# Antibody variants against serine hydroxymethyltransferase

The target is serine hydroxymethyltransferase from Bacillales.

Target sequence: MSSPLRYQFIHDERLGIRLPVLHLEWEDYSTVERADMLLEWEEIRASIPDQIHRVEKVIVEKTNQMSEEENFVRSCELNSEIHELASVINDLNIWFRVQQDHDTKIHQ

Starting antibody Fv, numbered sequentially along each chain: VH: QVQLVQSGAEVKKPGSSVKVSCKASGYTFTLSTISWVRQAPGQGLEWIGGIIPILDTTNYNAKFQGRVTITVDKSTTTAYMELSSLRSEDTAVYFCARGGLFGLRSGMSVWGQGTTVTVSS VL: DIQMTQSPSSLSASVGDRVTITCKASQSISNFLAWYQQKPGKAPKFLIYAGVRWNSGVPDRFSGSGSGTDFTLTISSLQPEDFATYFCQQNYGRPPTFGQGTKLEIK

A model of the two together, with the target as the first chain:
């Protein structure tokens, strides 16, 4: 019927981007498969700055709501939501900074 | 073949330190995280921390923060885990394991053989 | 920390049986869950991640299912080499955490 998936890109609801999930050791993929995965990953990485911008806008909106909020419980909820979104930005930045040594060796 | 080969068993006194090595071979060392996991006798598995070698970025389980240092030597493709202020509760088998490519979410696909650390007075 | 709770803690079964082991997360981890097999004196062996069997050395009788908080490892027809302890592990939140293990013994 069908072959097992060798890899997939799965949407991460928290981060708002697709992330690769590998089902083999990296070294067990063909050169073509590695190139395809790296190309798709680079396209996703290229979208990270826009995703960070979108999350930053939500933080600004919630910060403004919090500055006008009179209900203590709701204000604490907004603060917690802002901290979670800041952690999302931190994680997106980590993913954006990671370099791929494999790319350099392929082009030599 | 991806392999992780660890240093040998250690017997230590309380209050001392242990440094376990993990030699990686069969892959480009900087591409994957290295994690450290321990297992006390008859117990489950506990993540200690990990390192992303290309970024030289470490993450530690809060339980071990302040007592653990994870490092790499890229020239020898070796990771190290040093645990200080040892107590009897630190008696365990310590494993290194290959984590995800570039720190991507993944299972720990390759494990070292384990290093038994015994802390006794 | 995200707590992972496995059920049962131990299980007796016979060769040829179908076995189900469950793992419950204290909060949603999407489908970012790993399963490992461990035999005494050995390192854990990676079986399944995100519901998909690892391609190297894992027989097709092993399967994983679930998402969110509830996950299941199924062994469709037990073999003698399957008697071991099984662990789940989430890799969604920090720190990664393991279930307490399920010991599968021969009846």

All structures and binding effects here are computed predictions, not measurements.

## Round 1

Heavy-chain Leu31 rests on target Trp26, and heavy-chain Leu104 on target Pro20, Trp41 and Trp95. Should we expect mutating leucine 31 to isoleucine and leucine 104 to tyrosine to boost binding?

Prediction: No, expect little change, so the starting design remains the baseline. Ile31 still meets Trp26, while Tyr104 keeps only Trp95. Heavy-chain Phe102 also reaches Trp95, perhaps offsetting the lost contacts.

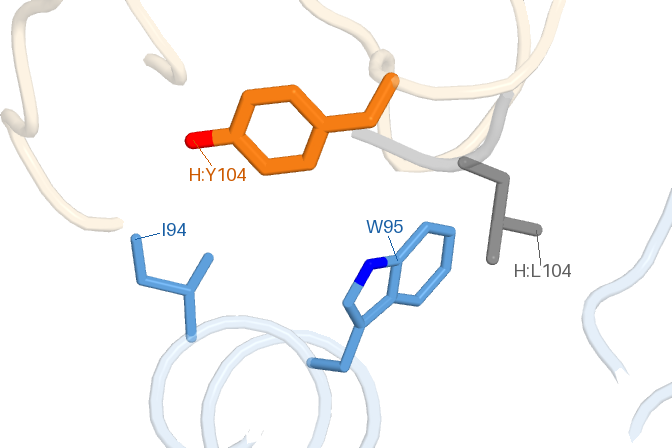
Heavy-chain leucine 104 (gray, overlaid on the new pose) to tyrosine (orange), with target Ile94 and Trp95 (blue). These views use one predicted model apiece and draw its polar contacts as dashes; some don't hold up in repeat predictions, and the text doesn't count them.

## Round 2

Heavy-chain Thr28 grazes target Glu27, and heavy-chain Phe102 lies against target Val98. How does mutating threonine 28 to tyrosine and phenylalanine 102 to isoleucine alter recognition?

Prediction: Recognition worsens, and the baseline stays. The variant cannot be placed reliably on the target. Isoleucine may fill the nonpolar site less well than a flat ring, though either mutation could be responsible.

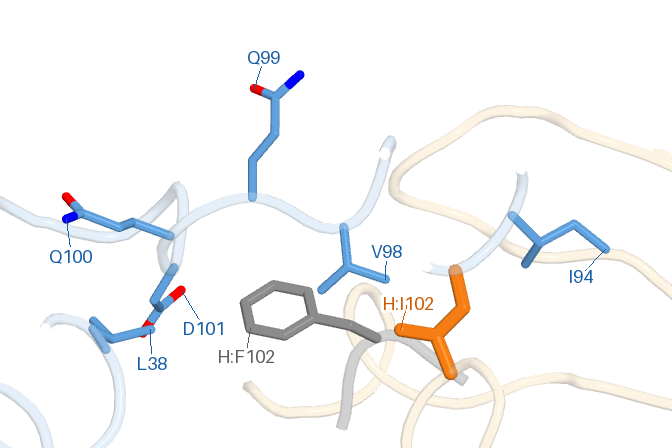
Heavy-chain phenylalanine 102 to isoleucine, with target Leu38, Ile94 and Val98.

## Round 3

Heavy-chain Ile54 contacts target Asp101, while light-chain Trp54 covers target His23, Leu24 and Glu25. Does mutating isoleucine 54 to tyrosine and tryptophan 54 to threonine weaken or strengthen modelled binding?

Prediction: It weakens, and neither mutation is kept. No dependable pose emerges. Threonine is probably too small to replace the broad tryptophan ring, but the tyrosine may also contribute.

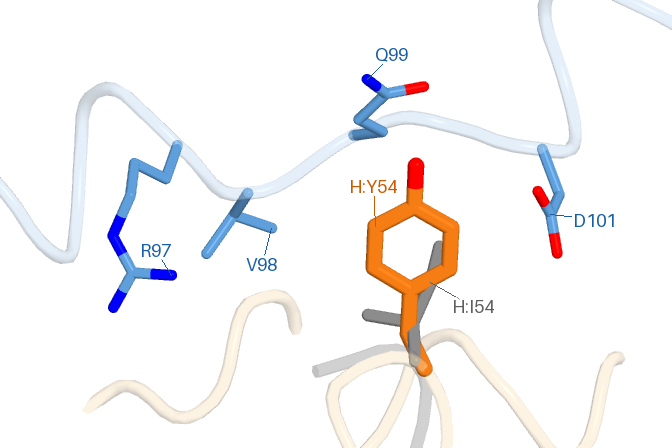
Heavy-chain isoleucine 54 to tyrosine, overlaid on the baseline pose, with target Arg97, Val98 and Asp101.

## Round 4

Heavy-chain Arg105 forms a salt bridge with target Asp12, close to the like charge of target Arg14. Does mutating arginine 105 to tyrosine, together with light-chain tryptophan 54 to arginine over target residues 23 to 25, improve or worsen predicted binding?

Prediction: It worsens, and the baseline holds. The binder's placement becomes uncertain. Removing a salt bridge and an aromatic surface together is a plausible cause.

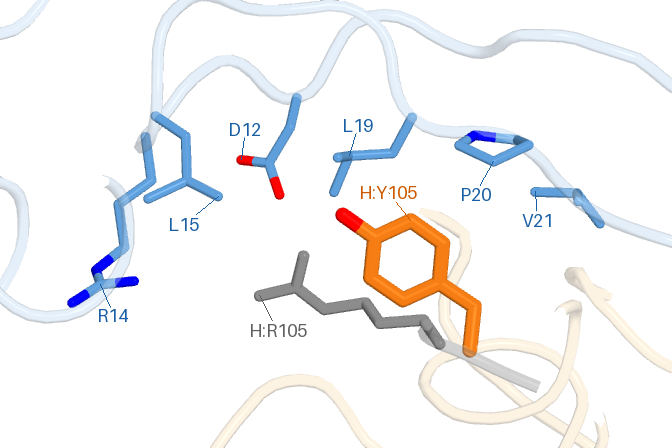
Heavy-chain arginine 105 to tyrosine, overlaid on the baseline pose, with target Asp12, Arg14 and Val21.

## Round 5

Heavy-chain Thr30 has no stable target contact, whereas heavy-chain Leu104 sits among target Pro20, Trp41 and Trp95. Should threonine 30 to tyrosine and leucine 104 to arginine go forward into affinity maturation?

Prediction: No, the pair seems to undermine binding. There is no trustworthy pose to inspect, but placing a charge among nonpolar rings is probably costly. The tyrosine's share is unknown.

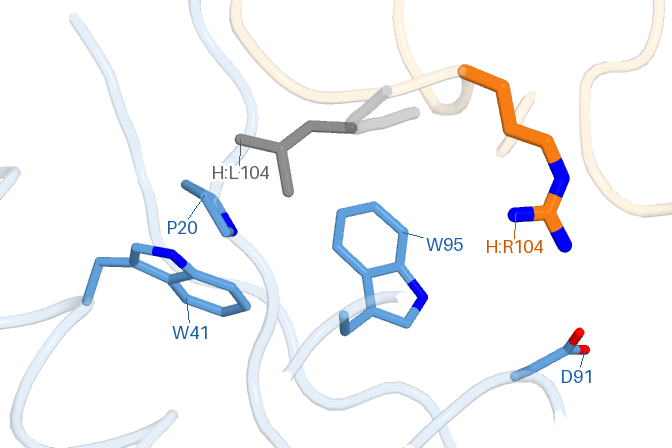
Heavy-chain leucine 104 to arginine, overlaid on the baseline pose, with target Pro20, Trp41 and Trp95.

## Round 6

Heavy-chain Arg105 pairs with target Asp12, and light-chain Trp54 spans target His23 to Glu25. Should we expect mutating arginine 105 to isoleucine and tryptophan 54 to serine to boost binding?

Prediction: No, expect a decline, so both are dropped. The complex has no reliable arrangement. Isoleucine cannot pair with an acid and serine offers little packing surface, either of which could explain the loss.

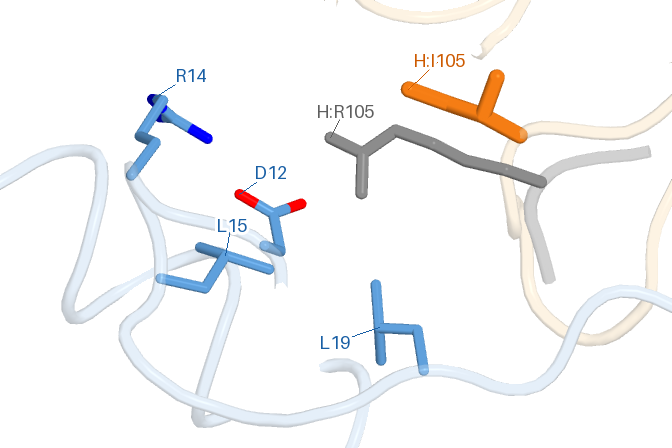
Heavy-chain arginine 105 to isoleucine, overlaid on the baseline pose, with target Asp12, Arg14 and Leu19.

## Round 7

Light-chain Trp54, in CDR-L2, lies across target His23, Leu24 and Glu25. How does mutating tryptophan 54 to lysine, by itself, alter recognition?

Prediction: Recognition worsens, and tryptophan stays. This mutation alone is enough to leave the pose uncertain. Although lysine might seem a good partner for Glu25, this target loop appears to prefer a broad ring to a flexible, charged side chain.

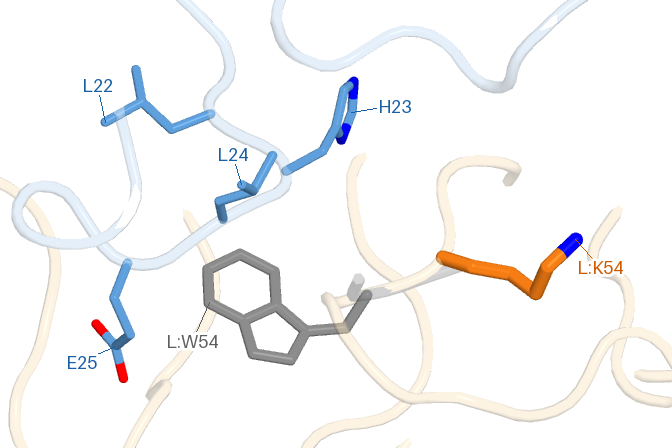
Light-chain tryptophan 54 to lysine, overlaid on the baseline pose, with target His23, Leu24 and Glu25.

## Round 8

Heavy-chain Thr30, in CDR-H1, makes no lasting contact with the target. Does mutating threonine 30 to proline weaken or strengthen computed binding?

Prediction: It weakens, and the baseline stands. No clear pose results, and direct contacts do not explain why. Proline restricts the backbone and removes its amide hydrogen, so it may distort the loop.

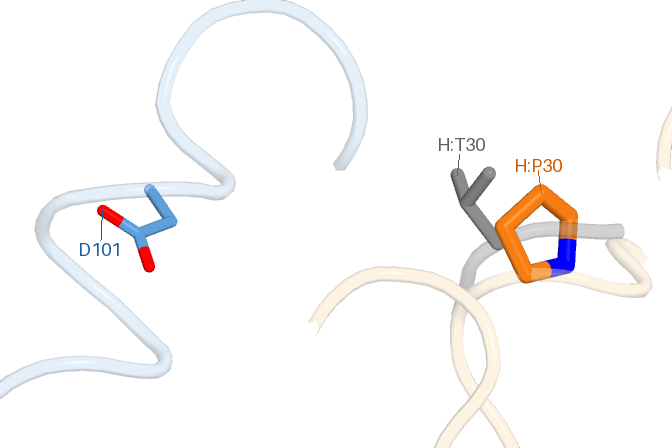
Heavy-chain threonine 30 to proline, with target Asp101.

## Round 9

Heavy-chain Gly26 brushes target Glu27, and light-chain Trp54 rests on target His23 to Glu25. Does mutating glycine 26 to asparagine and tryptophan 54 to lysine improve or worsen modelled binding?

Prediction: It worsens, so neither is retained. The placement is again unreliable. The lysine was unfavorable alone and could account for this, and the asparagine does not rescue it.

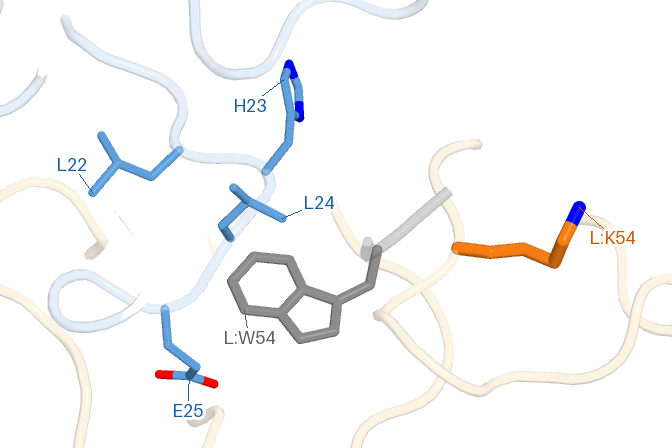
Light-chain tryptophan 54 to lysine, with target Leu22 through Glu25.

## Round 10

Heavy-chain Gly100, in CDR-H3, has no consistent partner on the target. Should glycine 100 to serine go forward into affinity maturation?

Prediction: Yes, it seems to boost binding greatly, and this variant becomes the baseline. Ser100 only skims target Leu22, but contacts shift elsewhere. Heavy-chain Thr57 and the backbone of heavy-chain Leu55 gain hydrogen bonds to target Arg97, and heavy-chain Phe102 takes over target Pro20 from heavy-chain Leu104. Replacing flexible glycine with a small side chain may steady the loop and reseat the binder.

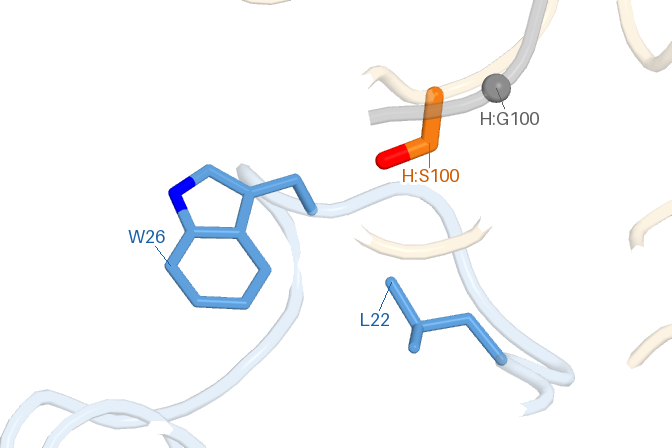
Heavy-chain glycine 100 to serine, with target Leu22 and Trp26.

## Round 11

Heavy-chain Leu104 now leans on target Trp95, and heavy-chain Ser106 lightly touches target Val21 and Leu22. Should we expect mutating leucine 104 to valine and serine 106 to methionine to boost binding?

Prediction: No, expect a decline, leaving the baseline unchanged. Val104 hardly reaches Trp95, and Met106 only grazes target Leu22 and Leu24. The hydrogen bonds to target Arg97 disappear, as does the packing of heavy-chain Arg105 against Trp95. Valine may be too short, or methionine may displace the loop.

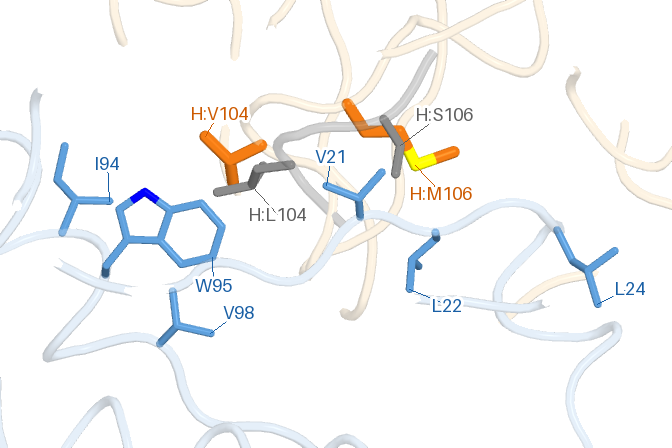
Heavy-chain leucine 104 to valine and serine 106 to methionine, with target Leu22, Leu24 and Trp95.

## Round 12

Heavy-chain Thr33 lacks a steady contact, and light-chain Ser30 just reaches target His11. How does mutating threonine 33 to valine and serine 30 to asparagine alter recognition?

Prediction: Recognition improves, and both join the baseline. Asn30 packs against target Glu13 and hydrogen-bonds to its backbone, plausibly because an amide reaches farther than serine's hydroxyl. Val33 has no stable target contact, but heavy-chain Ser100 gains a hydrogen bond to the backbone of target Trp26. Either mutation could supply the benefit.

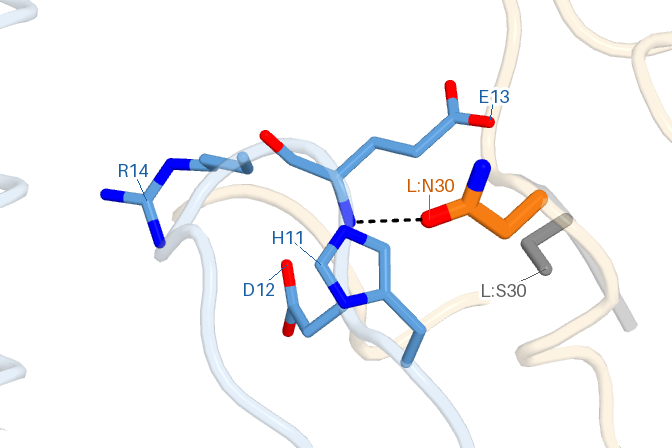
Light-chain serine 30 to asparagine, with target His11 through Arg14.

## Round 13

Heavy-chain Ser100 hydrogen-bonds to the backbone of target Trp26, and light-chain Val52 sits against target Leu5 and His23. Does mutating serine 100 to phenylalanine and valine 52 to tyrosine weaken or strengthen predicted binding?

Prediction: It weakens sharply, and both are discarded. Phe100 trades the hydrogen bond for packing against Trp26, while Tyr52 meets target Gln8 and His23. Heavy-chain Phe102 and Ser106 lose their respective packing and hydrogen bond with target Leu22, and heavy-chain Arg105 leaves target Trp95. Bulk at either site may push CDR-H3 out of place.

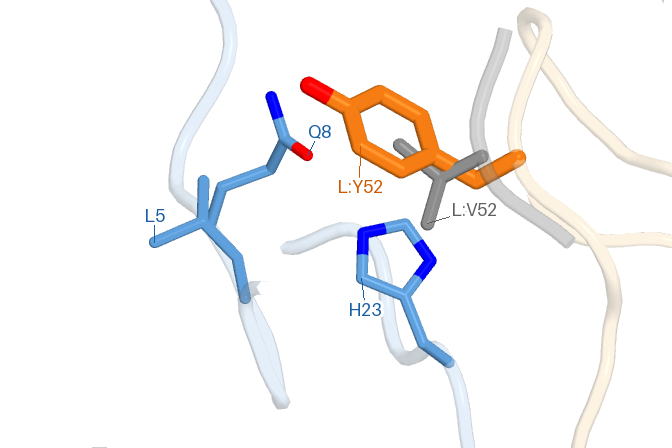
Light-chain valine 52 to tyrosine, with target Leu5, Gln8 and His23.

## Round 14

Heavy-chain Tyr27 now only brushes target Gln108, and light-chain Asn31 scarcely meets target Ile10. Does mutating tyrosine 27 to alanine and asparagine 31 to proline improve or worsen computed binding?

Prediction: It improves, and the pair enters the baseline. Pro31 settles against Ile10, while Ala27 grazes target Glu27. Proline's nonpolar ring probably suits isoleucine and may stiffen CDR-L1, though removing the tyrosine could also help.

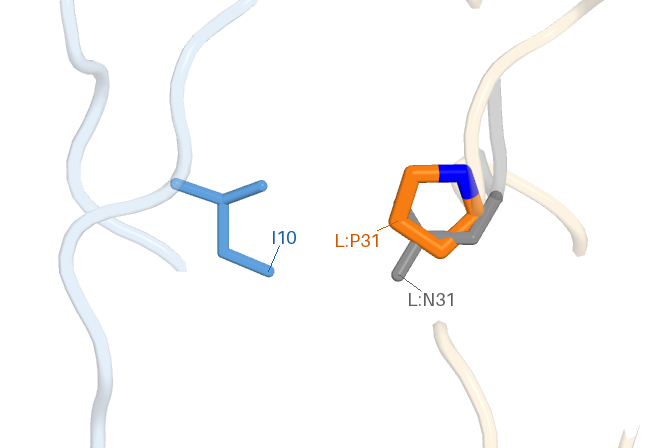
Light-chain asparagine 31 to proline, with target Ile10.

## Round 15

Light-chain Tyr92, in CDR-L3, lies against target Asp12 and Arg14 and forms hydrogen bonds with Arg14. Should tyrosine 92 to leucine go forward into affinity maturation?

Prediction: No, it seems to undermine binding. Leu92 makes only glancing contact with both residues, the hydrogen bonds vanish, and light-chain Asn30 stops packing against target Glu13. This polar patch appears to need tyrosine's reach and hydrogen-bonding ability.

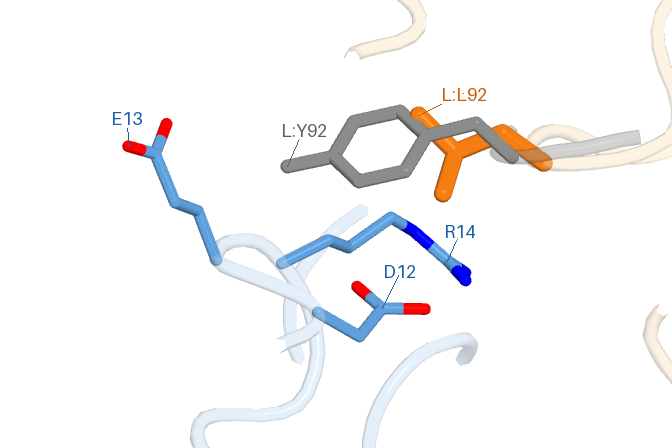
Light-chain tyrosine 92 to leucine, with target Asp12, Glu13 and Arg14.

## Round 16

Heavy-chain Thr30 now skims target Ile106. Light-chain Asn55 rests on target Leu24 and shares a backbone-to-backbone hydrogen bond with target His23. Should we expect mutating threonine 30 to asparagine and asparagine 55 to serine to boost binding?

Prediction: No, expect about the same, so the baseline stays. Ser55 keeps both contacts and adds a hydrogen bond to the His23 backbone. Heavy-chain Asn30 has no steady partner, and light-chain Asn30 loses its packing against target Glu13. Position 55 may tolerate the swap because its original hydrogen bond uses only backbone atoms.

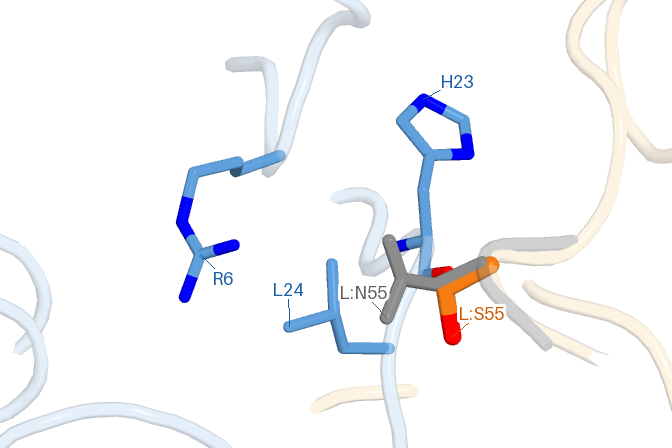
Light-chain asparagine 55 to serine, with target Arg6, His23 and Leu24.

## The resulting design

The round 14 variant ranks highest and is predicted to bind far better than the start, with a confidently modelled interface. Its heavy chain carries tyrosine 27 to alanine, threonine 33 to valine and glycine 100 to serine. Its light chain carries serine 30 to asparagine and asparagine 31 to proline.

Final sequence: VH: QVQLVQSGAEVKKPGSSVKVSCKASGATFTLSVISWVRQAPGQGLEWIGGIIPILDTTNYNAKFQGRVTITVDKSTTTAYMELSSLRSEDTAVYFCARGSLFGLRSGMSVWGQGTTVTVSS VL: DIQMTQSPSSLSASVGDRVTITCKASQSINPFLAWYQQKPGKAPKFLIYAGVRWNSGVPDRFSGSGSGTDFTLTISSLQPEDFATYFCQQNYGRPPTFGQGTKLEIK

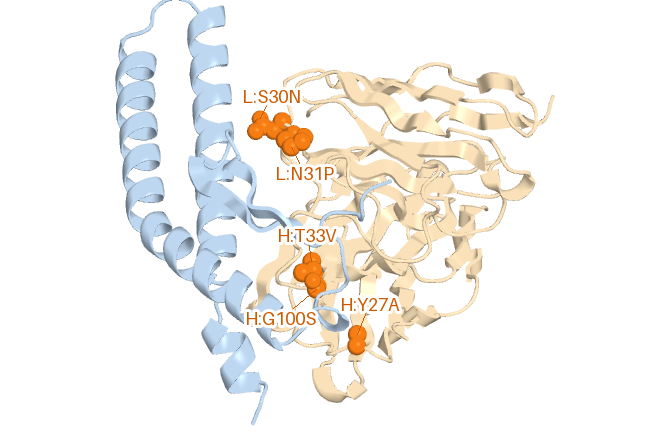
The final complex, with the target pale blue, the binder pale orange and the mutated side chains as orange spheres.

## What this target wants

The predictions favor a nonpolar center on CDR-H3. Heavy-chain Phe102 fits among target Pro20, Leu22, Trp26, Met37, Leu38, Trp41 and Val98, flanked by heavy-chain Leu101 on Val98 and Leu104 on target Trp95. A small serine at heavy-chain position 100 seems to support this loop.

Around it, they favor matched polar groups. Heavy-chain Arg98 pairs with target Glu25 and Glu27, heavy-chain Arg105 with target Asp12, and light-chain Arg94 with target Asp91, while heavy-chain Leu55 and Thr57 hydrogen-bond to target Arg97.

On the light chain, single mutations support keeping the aromatic Trp54 over target His23 to Glu25, and Tyr92 beside target Arg14. Light-chain Asn30 and Pro31 add contacts with target Glu13 and Ile10, though each arrives with another mutation.

The predictions argue against losing those aromatic rings or placing proline at heavy-chain position 30. Less certainly, because the evidence comes from paired mutations, they disfavor replacing heavy-chain Phe102 or Arg105, a short or charged residue at heavy-chain position 104, and added bulk at heavy-chain positions 100 and 106 or light-chain position 52.